# Fitting a nanobody to a DUF2958 protein

How do you cover a surface where oily side chains sit right beside acidic ones? The oily groups gain from burial, while the carboxylates need water or a polar partner. That is the problem posed by this site on our target, a DUF2958 domain-containing protein from Hyphomicrobiales. The structures and outcomes that follow are all computed predictions, plausible but untested by experiment.

Here is the target: MKIFTKEILDQLAANGAATRAAQNAGQREPDHVPVVKVFNPYGDATWLLTESDPAEPDRLYGLCDLGMGEPELGYVARSEMESVRVNIGGHGLPLERDLYWSTEEPLSVHTERARQARRIMS

And here is our starting nanobody: DVQLVESGGGLVQPGGSLRLSCAASGFTFSLKVMGWFRQAPGKEREFIGAIILSKGEEFYAVSEWGRFTISRDNSKNTLYLQMNSLRPEDTAVYYCAASSRGPSLFSSIWDYWGQGTLVTVSS

The predicted pose of the binder on its target:
């Protein structure tokens, strides 16, 4: 259905603005709590996203795992996430937002856990 | 240290089919994802689809869903693109791409590119 709600986009933007402000002040960047989990419901690809770039709002940041045993922090394009289709038995299905998922743990905790497990454990 | 070579392009009539090949050579065991792009004259390069090599998950641009299929021959390090129901708008140079990193998504982190193969769809 809809991957990114207005509430989610606003929170991603607020987090991105906070990160940019810390960078401009020469201060430690915040360790944001992920706002949204996006995933391939028929595969292993998963993303935990924390912020959008104030200068380029289509660019999102978070913990990314294509299911290749290599979870890593990185950037994704929102427009690309909304446009790709996964081939499931000849059906082209979209990526999904996990509707029942939430977390109180910051991105760094998810990242370390994922690196040890070689996949996102959320 | 990886080379990609596309082949199989040519002239085809509307409604026809073509199968493109991409032969990978060199340090290929490090590759994690392969994909196809195209670039029509005067347009930006366009993502077609990709396959995650370890598990075979296939991702496609929504505009190409249903007409184009990616497949791979693991024994020959060859990626294929089967194109059906071709239209004049599919006329483009088609590029194979690969990455050794676990990319965040498919838009911009491709390490290796082929030279391209021209597909012309015209009566």
């Amino acid at each position: 259905m809809k991957i990114f709600t207005k509430e989610i986009l606003d929170q991603l933007a607020a987090n991105g603005a906070a990160t940019r402000a810390a960078q401009n002040a020469g201060q430690r960047e915040p360790d944001h709590v992920p706002v949204v989990k996006v995933f391939n419901p028929y595969g292993d690809a998963t993303w935990l996203l924390t912020e959008s770039d104030p200068a380029e709002p289509d660019r999102l940041y978070g913990l990314c795992d294509l299911g290749m045993g290599e979870p890593e922090l990185g950037y994704v394009a929102r427009s690309e996430m909304e446009s790709v289709r996964v081939n499931i038995g000849g059906h082209g299905l979209p990526l999904e937002r996990d509707l029942y998922w939430s977390t109180e743990e910051p991105l760094s905790v998810h990242t370390e856990r994922a690196r040890q497990a070689r996949r996102i454990m959320s | 240290d990886v080379q990609l070579v596309e082949s199989g392009g040519g002239l085809v009539q509307p409604g026809g089919s073509l199968r493109l090949s991409c032969a990978a050579s060199g340090f290929t065991f490090s590759l994690k994802v392969m994909g196809w792009f195209r670039q029509a004259p005067g347009k930006e390069r366009e993502f077609i689809g990709a396959i995650i090599l370890s598990k075979g998950e296939e991702f496609y641009a929504v505009s190409e869903w249903g007409r184009f299929t990616i497949s791979r021959d693991n024994s020959k390090n060859t990626l294929y693109l089967q194109m059906n129901s071709l239209r004049p708008e599919d006329t483009a140079v088609y590029y194979c791409a690969a990455s050794s990193r676990g990319p965040s998504l498919f838009s911009s982190i491709w390490d290796y590119w082929g030279q391209g193969t021209l597909v012309t769809v015209s009566s």

Numbering runs sequentially along each chain, without an antibody scheme. Each variant is built on, and compared with, the best design so far, which we call the parent sequence.

## CDR3 and the CDR2 strand

We begin in CDR3, and the short version for S107I is far worse predicted binding. The binder's S107 hydrogen-bonds to the target's E80 through both side chain and backbone, whereas the variant has no reliable placement. Isoleucine is larger and lacks a hydroxyl, so it may fit poorly beside that acid.

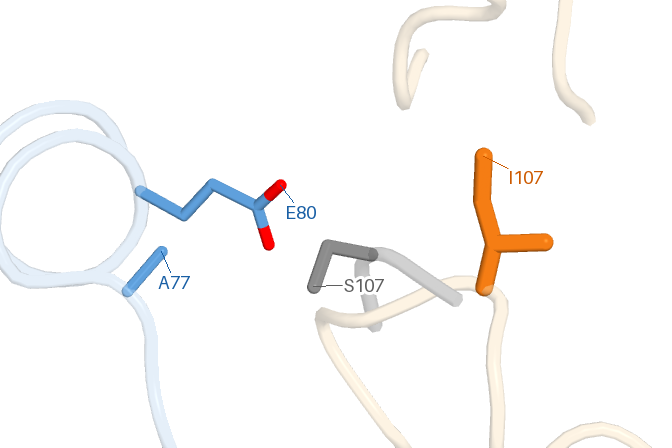
S107I, with the old side chain in gray, the new one in orange, and the target's A77 and E80 in blue. Here and below, any dashes link polar atoms that lie close in one sampled model; the text follows the consensus of the predictions, so the two can differ.

Following F59I, in CDR2, the target is expected to be bound far worse than by the parent sequence. The phenylalanine rests on V84 and V86 of a target strand, and without it the model cannot settle on a complex. A branched side chain is probably a poor substitute for that flat ring.

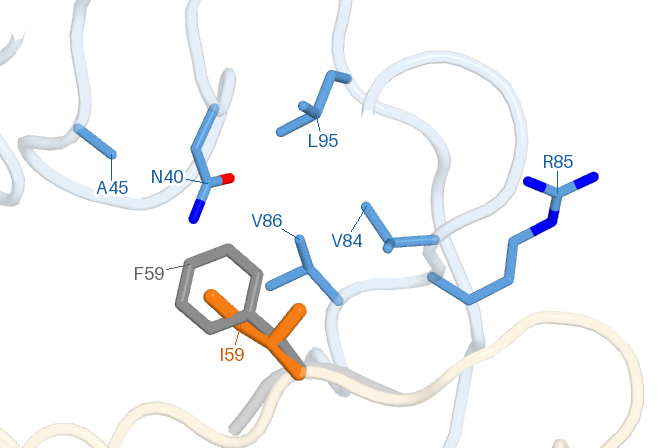
F59I beside the target's V84, R85 and V86.

Against the target, the CDR3 edit R101Q makes for a worse predicted binder. The arginine only grazes the target's M68, and the glutamine only grazes its E72. Nearby packing shifts, with the binder's L105 leaving the target's V76, so the cost may be indirect.

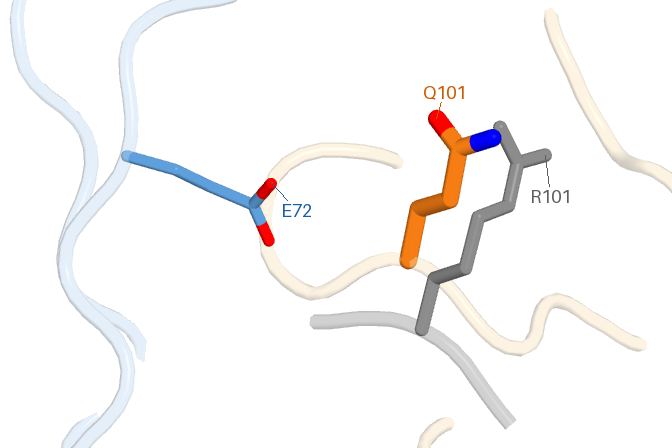
R101Q with the target's E72.

For F106E, also in CDR3, the prediction is far worse binding. F106 makes a backbone hydrogen bond to the target's E80, and the variant cannot be placed with confidence. Losing the ring may matter, and so may bringing two acids together.

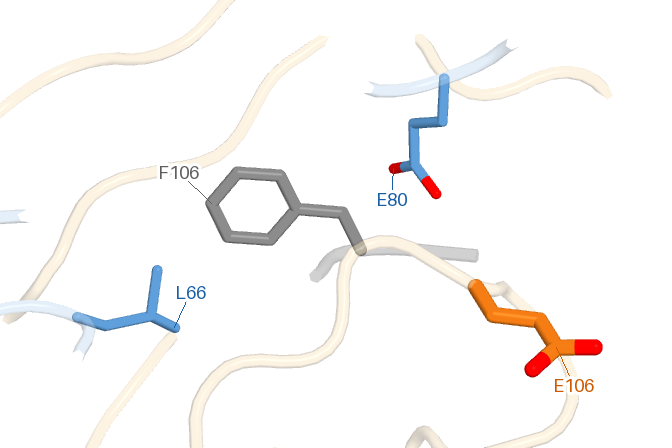
F106E laid onto the parent sequence's pose, near the target's L66 and E80.

Following P103A, we expect better binding than from the parent sequence. Proline lies against the target's L66, while alanine lies against its E72. A few loop contacts go, but the binder's L105 takes over L66, and its F106 gains packing on the target's V76 and a backbone hydrogen bond with A77. Removing the rigid proline plausibly lets CDR3 reseat, and we carry this edit forward.

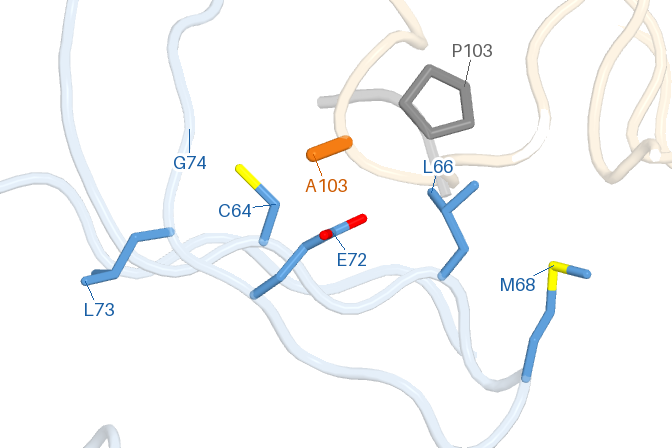
P103A among the target's C64, L66 and E72.

## Around the target's helix and neighboring strands

The pair S107T/S108D makes for a worse modelled binder. Threonine packs against the target's Y75 and V76, which serine only skimmed. Next door, S108's hydrogen bond to the target's E80 disappears, and the aspartate finds no lasting partner. Charge repulsion is possible, but this pair cannot separate the two edits.

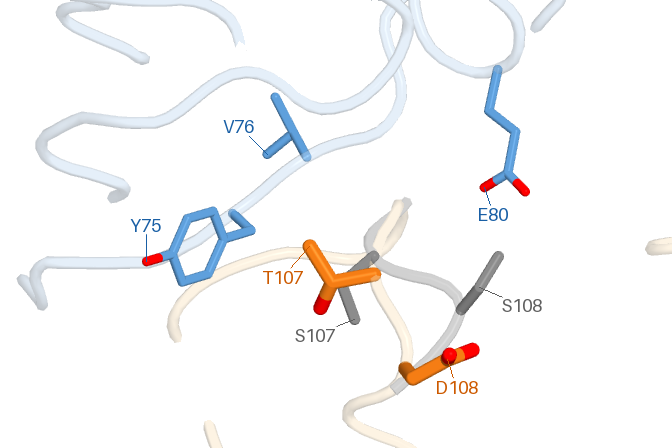
S107T/S108D near the target's Y75, V76 and E80.

The short version for R101L/F106Y is far worse predicted binding. The binder's R101 only brushes the target's E72, but F106 now nestles among the target's W47, V76, E80 and V84. No trustworthy complex emerges. A hydroxyl may be unwelcome in that largely oily pocket, though losing the arginine could also contribute.

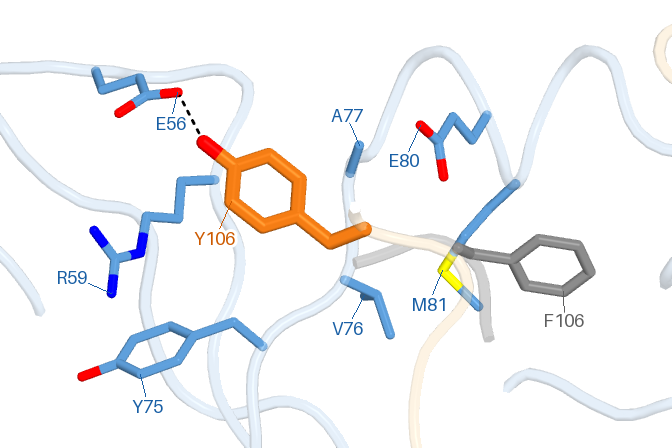
F106Y with the target's V76, A77, E80 and M81.

Following E58V/F106W, the target is predicted to be bound far worse. In CDR2, E58 holds the target's N87 through backbone and side-chain hydrogen bonds, and valine cannot supply the latter. Tryptophan may also overfill the pocket around F106. With the variant's placement uncertain, both explanations remain guesses.

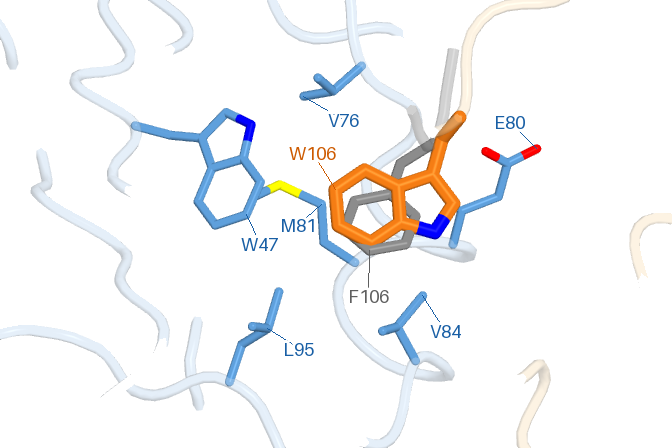
F106W among the target's W47, V76, M81 and V84.

Against the target, F59I/G102R makes for a far worse computed binder. In the parent sequence, F59 covers the target's V86 and the backbone of G102 bonds to its E72. The variant has no dependable pose. F59I already fares badly alone, so we learn little about the arginine.

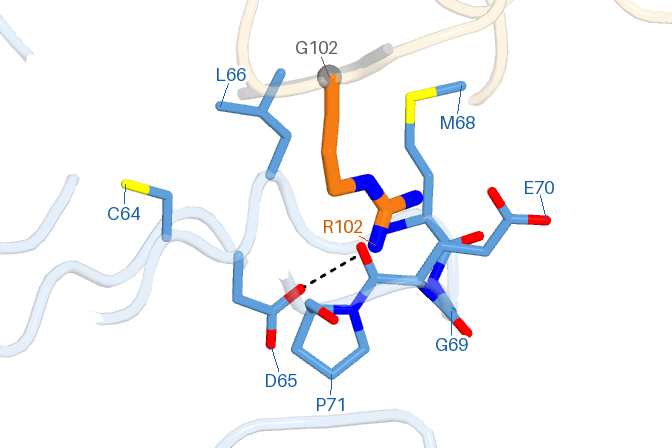
G102R beside the target's C64, D65, L66 and E70.

For S107T alone, the prediction is worse binding. Serine and threonine both merely skim the target's Y75, V76 and E80, so the contacts do not explain it. It does show that the earlier S107T/S108D result cannot simply be blamed on aspartate.

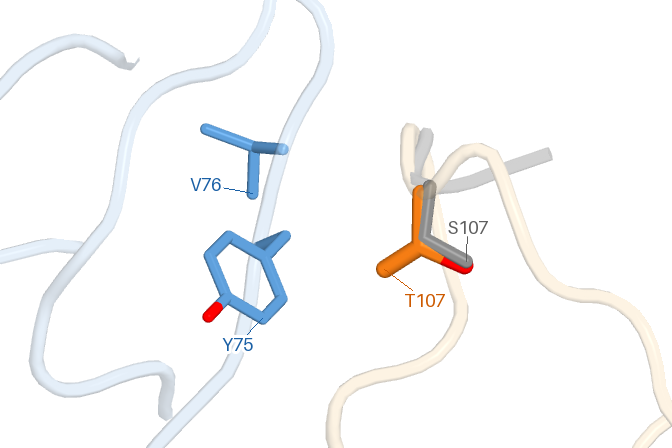
S107T next to the target's Y75 and V76.

Following S107R, we expect weaker binding than from the parent sequence. Where serine hardly makes contact, arginine forms salt bridges with the target's D58 and E80. But the binder's F106 loses its backbone bond to the target's A77, suggesting that a larger residue here disturbs the seating of the loop.

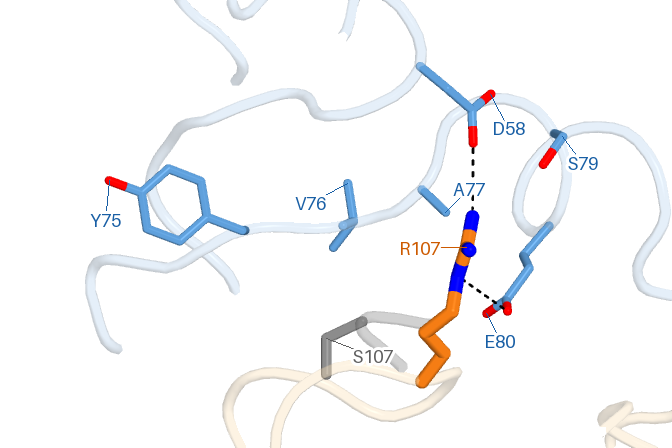
S107R with the target's D58, A77 and E80.

F59Q/F106K makes for a far worse predicted binder. The binder gives up both the ring on the target's V86 and the ring in the pocket by its W47, and no convincing complex remains. Polar replacements presumably suit these oily surfaces poorly, though we cannot divide the blame.

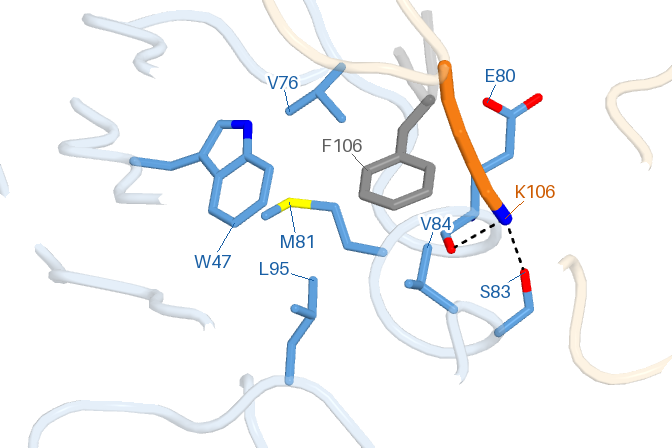
F106K among the target's W47, V76, E80 and V84.

The short version for S108R is far better predicted binding. Serine offers a hydrogen bond to the target's E80. Arginine forms salt bridges with the target's D58 and E80, hydrogen-bonds to S79 and rests against A77. These are the same acids that S107R reaches, but here the binder's F106 keeps its backbone bond, which may explain the difference. This edit joins the parent sequence.

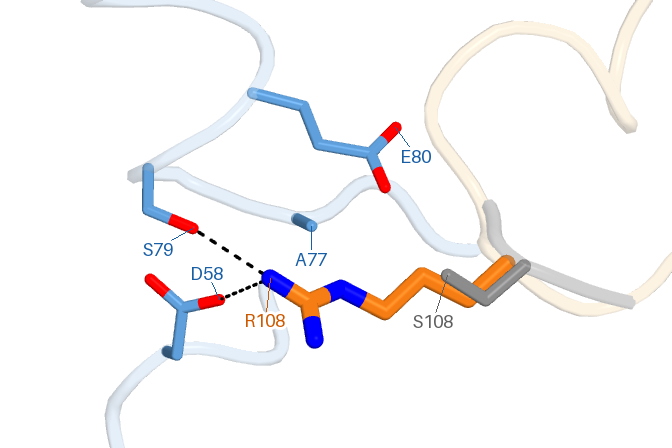
S108R with the target's D58, A77, S79 and E80.

## The target's L66 loop and its surroundings

Following I52V/F106I, the target is expected to be bound far worse. In CDR2, I52 spans the target's L66 and M68, while the shorter valine reaches only M68. Isoleucine at binder position 106 stays in the pocket but loses the target's V84. Both edits trim hydrophobic packing, and either could be responsible.

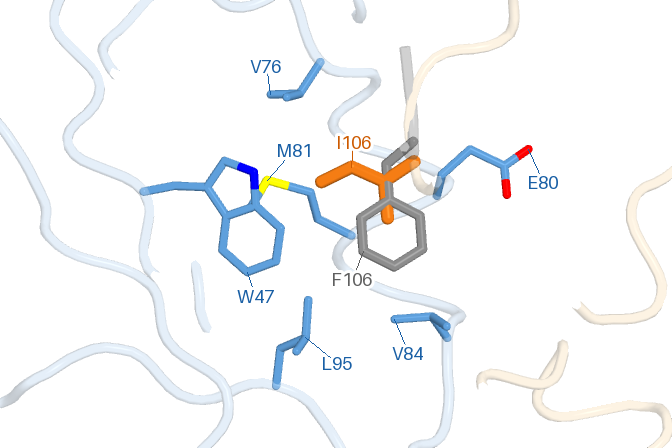
F106I among the target's W47, V76, M81 and V84.

Against the target, K32Y/G102S makes for a better predicted binder. In CDR1, lysine's salt bridge to the target's E70 goes, and tyrosine only grazes M68. Serine, replacing a glycine that scarcely makes contact, packs against the target's C64, D65 and L66. It also hydrogen-bonds to the backbones of L66 and E70, and through its own backbone to E72.

Meanwhile, the binder's V33 settles onto the target's L66 and M68, although R108 loses the target's D58 and A77. The serine's bonds are an attractive explanation, but neither edit is tested alone. We carry both forward.

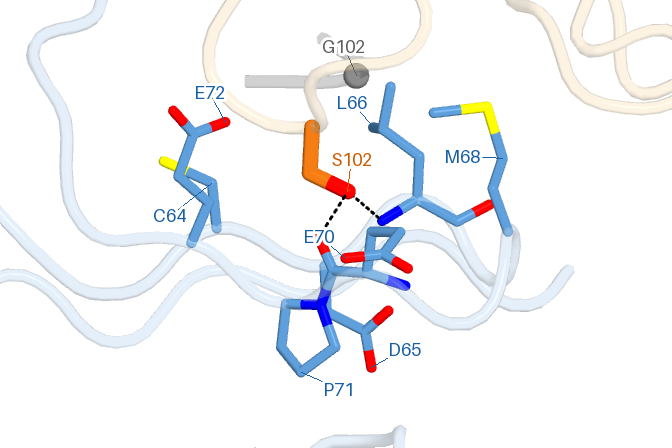
G102S beside the target's C64, D65, L66, E70 and E72.

For F59R/A103G, the prediction is far worse binding. Arginine makes a backbone bond with the target's N87 but gives up the ring's packing on V84 and V86. Glycine loses alanine's packing and backbone bond with the target's E72. Either loss could matter, as could a floppier CDR3.

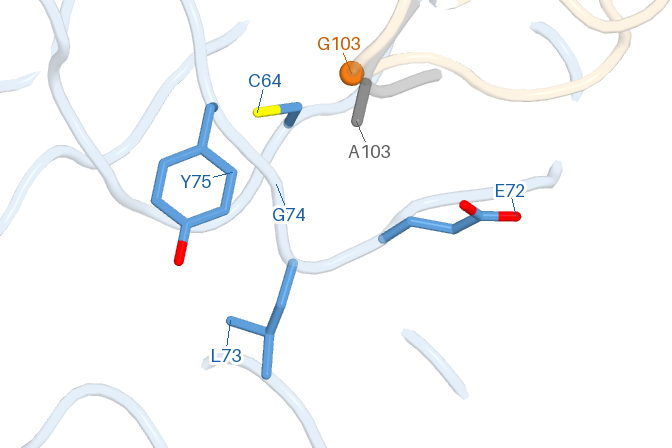
A103G near the target's C64, E72 and Y75.

Following Y32K/S107T, we expect far worse binding than from the parent sequence. Lysine regains packing on the target's M68 and the salt bridge to E70, while threonine, like serine, makes only glancing contact. Yet the binder's V33 leaves the target's L66 and M68, and R101 loses a salt bridge to the target's E72. Tyrosine may support these neighbors, but S107T is unfavorable by itself, so the reversal cannot take all the blame.

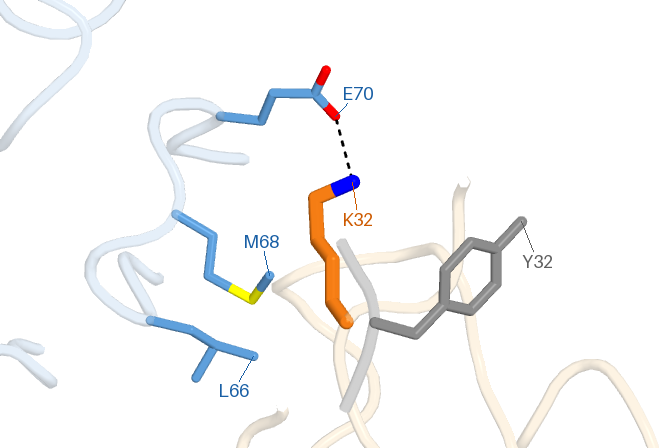
Y32K with the target's L66, M68 and E70.

## The whole interface

The best design overall carries K32Y/G102S/P103A/S108R. Its predicted binding is far better than that of the start, and its interface is modelled with confidence.

Here is its sequence: DVQLVESGGGLVQPGGSLRLSCAASGFTFSLYVMGWFRQAPGKEREFIGAIILSKGEEFYAVSEWGRFTISRDNSKNTLYLQMNSLRPEDTAVYYCAASSRSASLFSRIWDYWGQGTLVTVSS

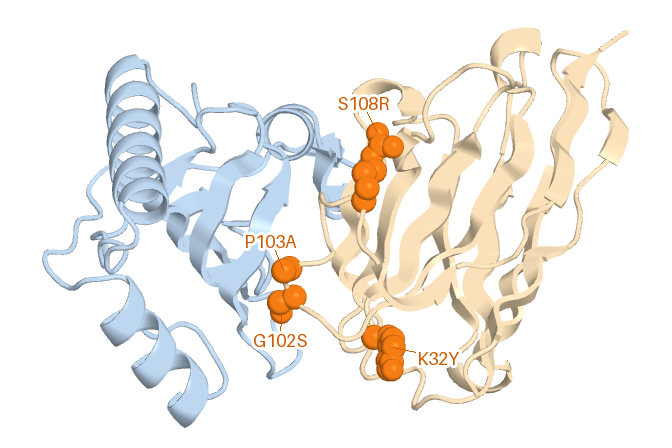
The final complex, with the target in pale blue, the binder in pale orange and the side chains that differ from the start as orange spheres.

So what does this target want? The predictions favor phenylalanine at binder position 59, over the target's V84 and V86, and at 106, in the pocket lined by its W47, V76, M81, V84 and L95. The binder's V33, I52 and L105 add oily cover around the target's L66. Its E58, Y60 and V62 pair backbone to backbone with the target's N87, R85 and S83, with the binder's W65 packed alongside and its K55 meeting the target's D44.

In CDR3, the predictions favor arginine at 101 and 108, near the target's acids, with alanine at 103 and a small serine at 107. Serine at 102 is favored together with tyrosine at 32 in CDR1.

They argue against replacing either phenylalanine, even with another oily residue, and against enlarging position 107. An added salt bridge is no guarantee either: on this surface, it appears to pay only when the surrounding packing and backbone bonds stay in place.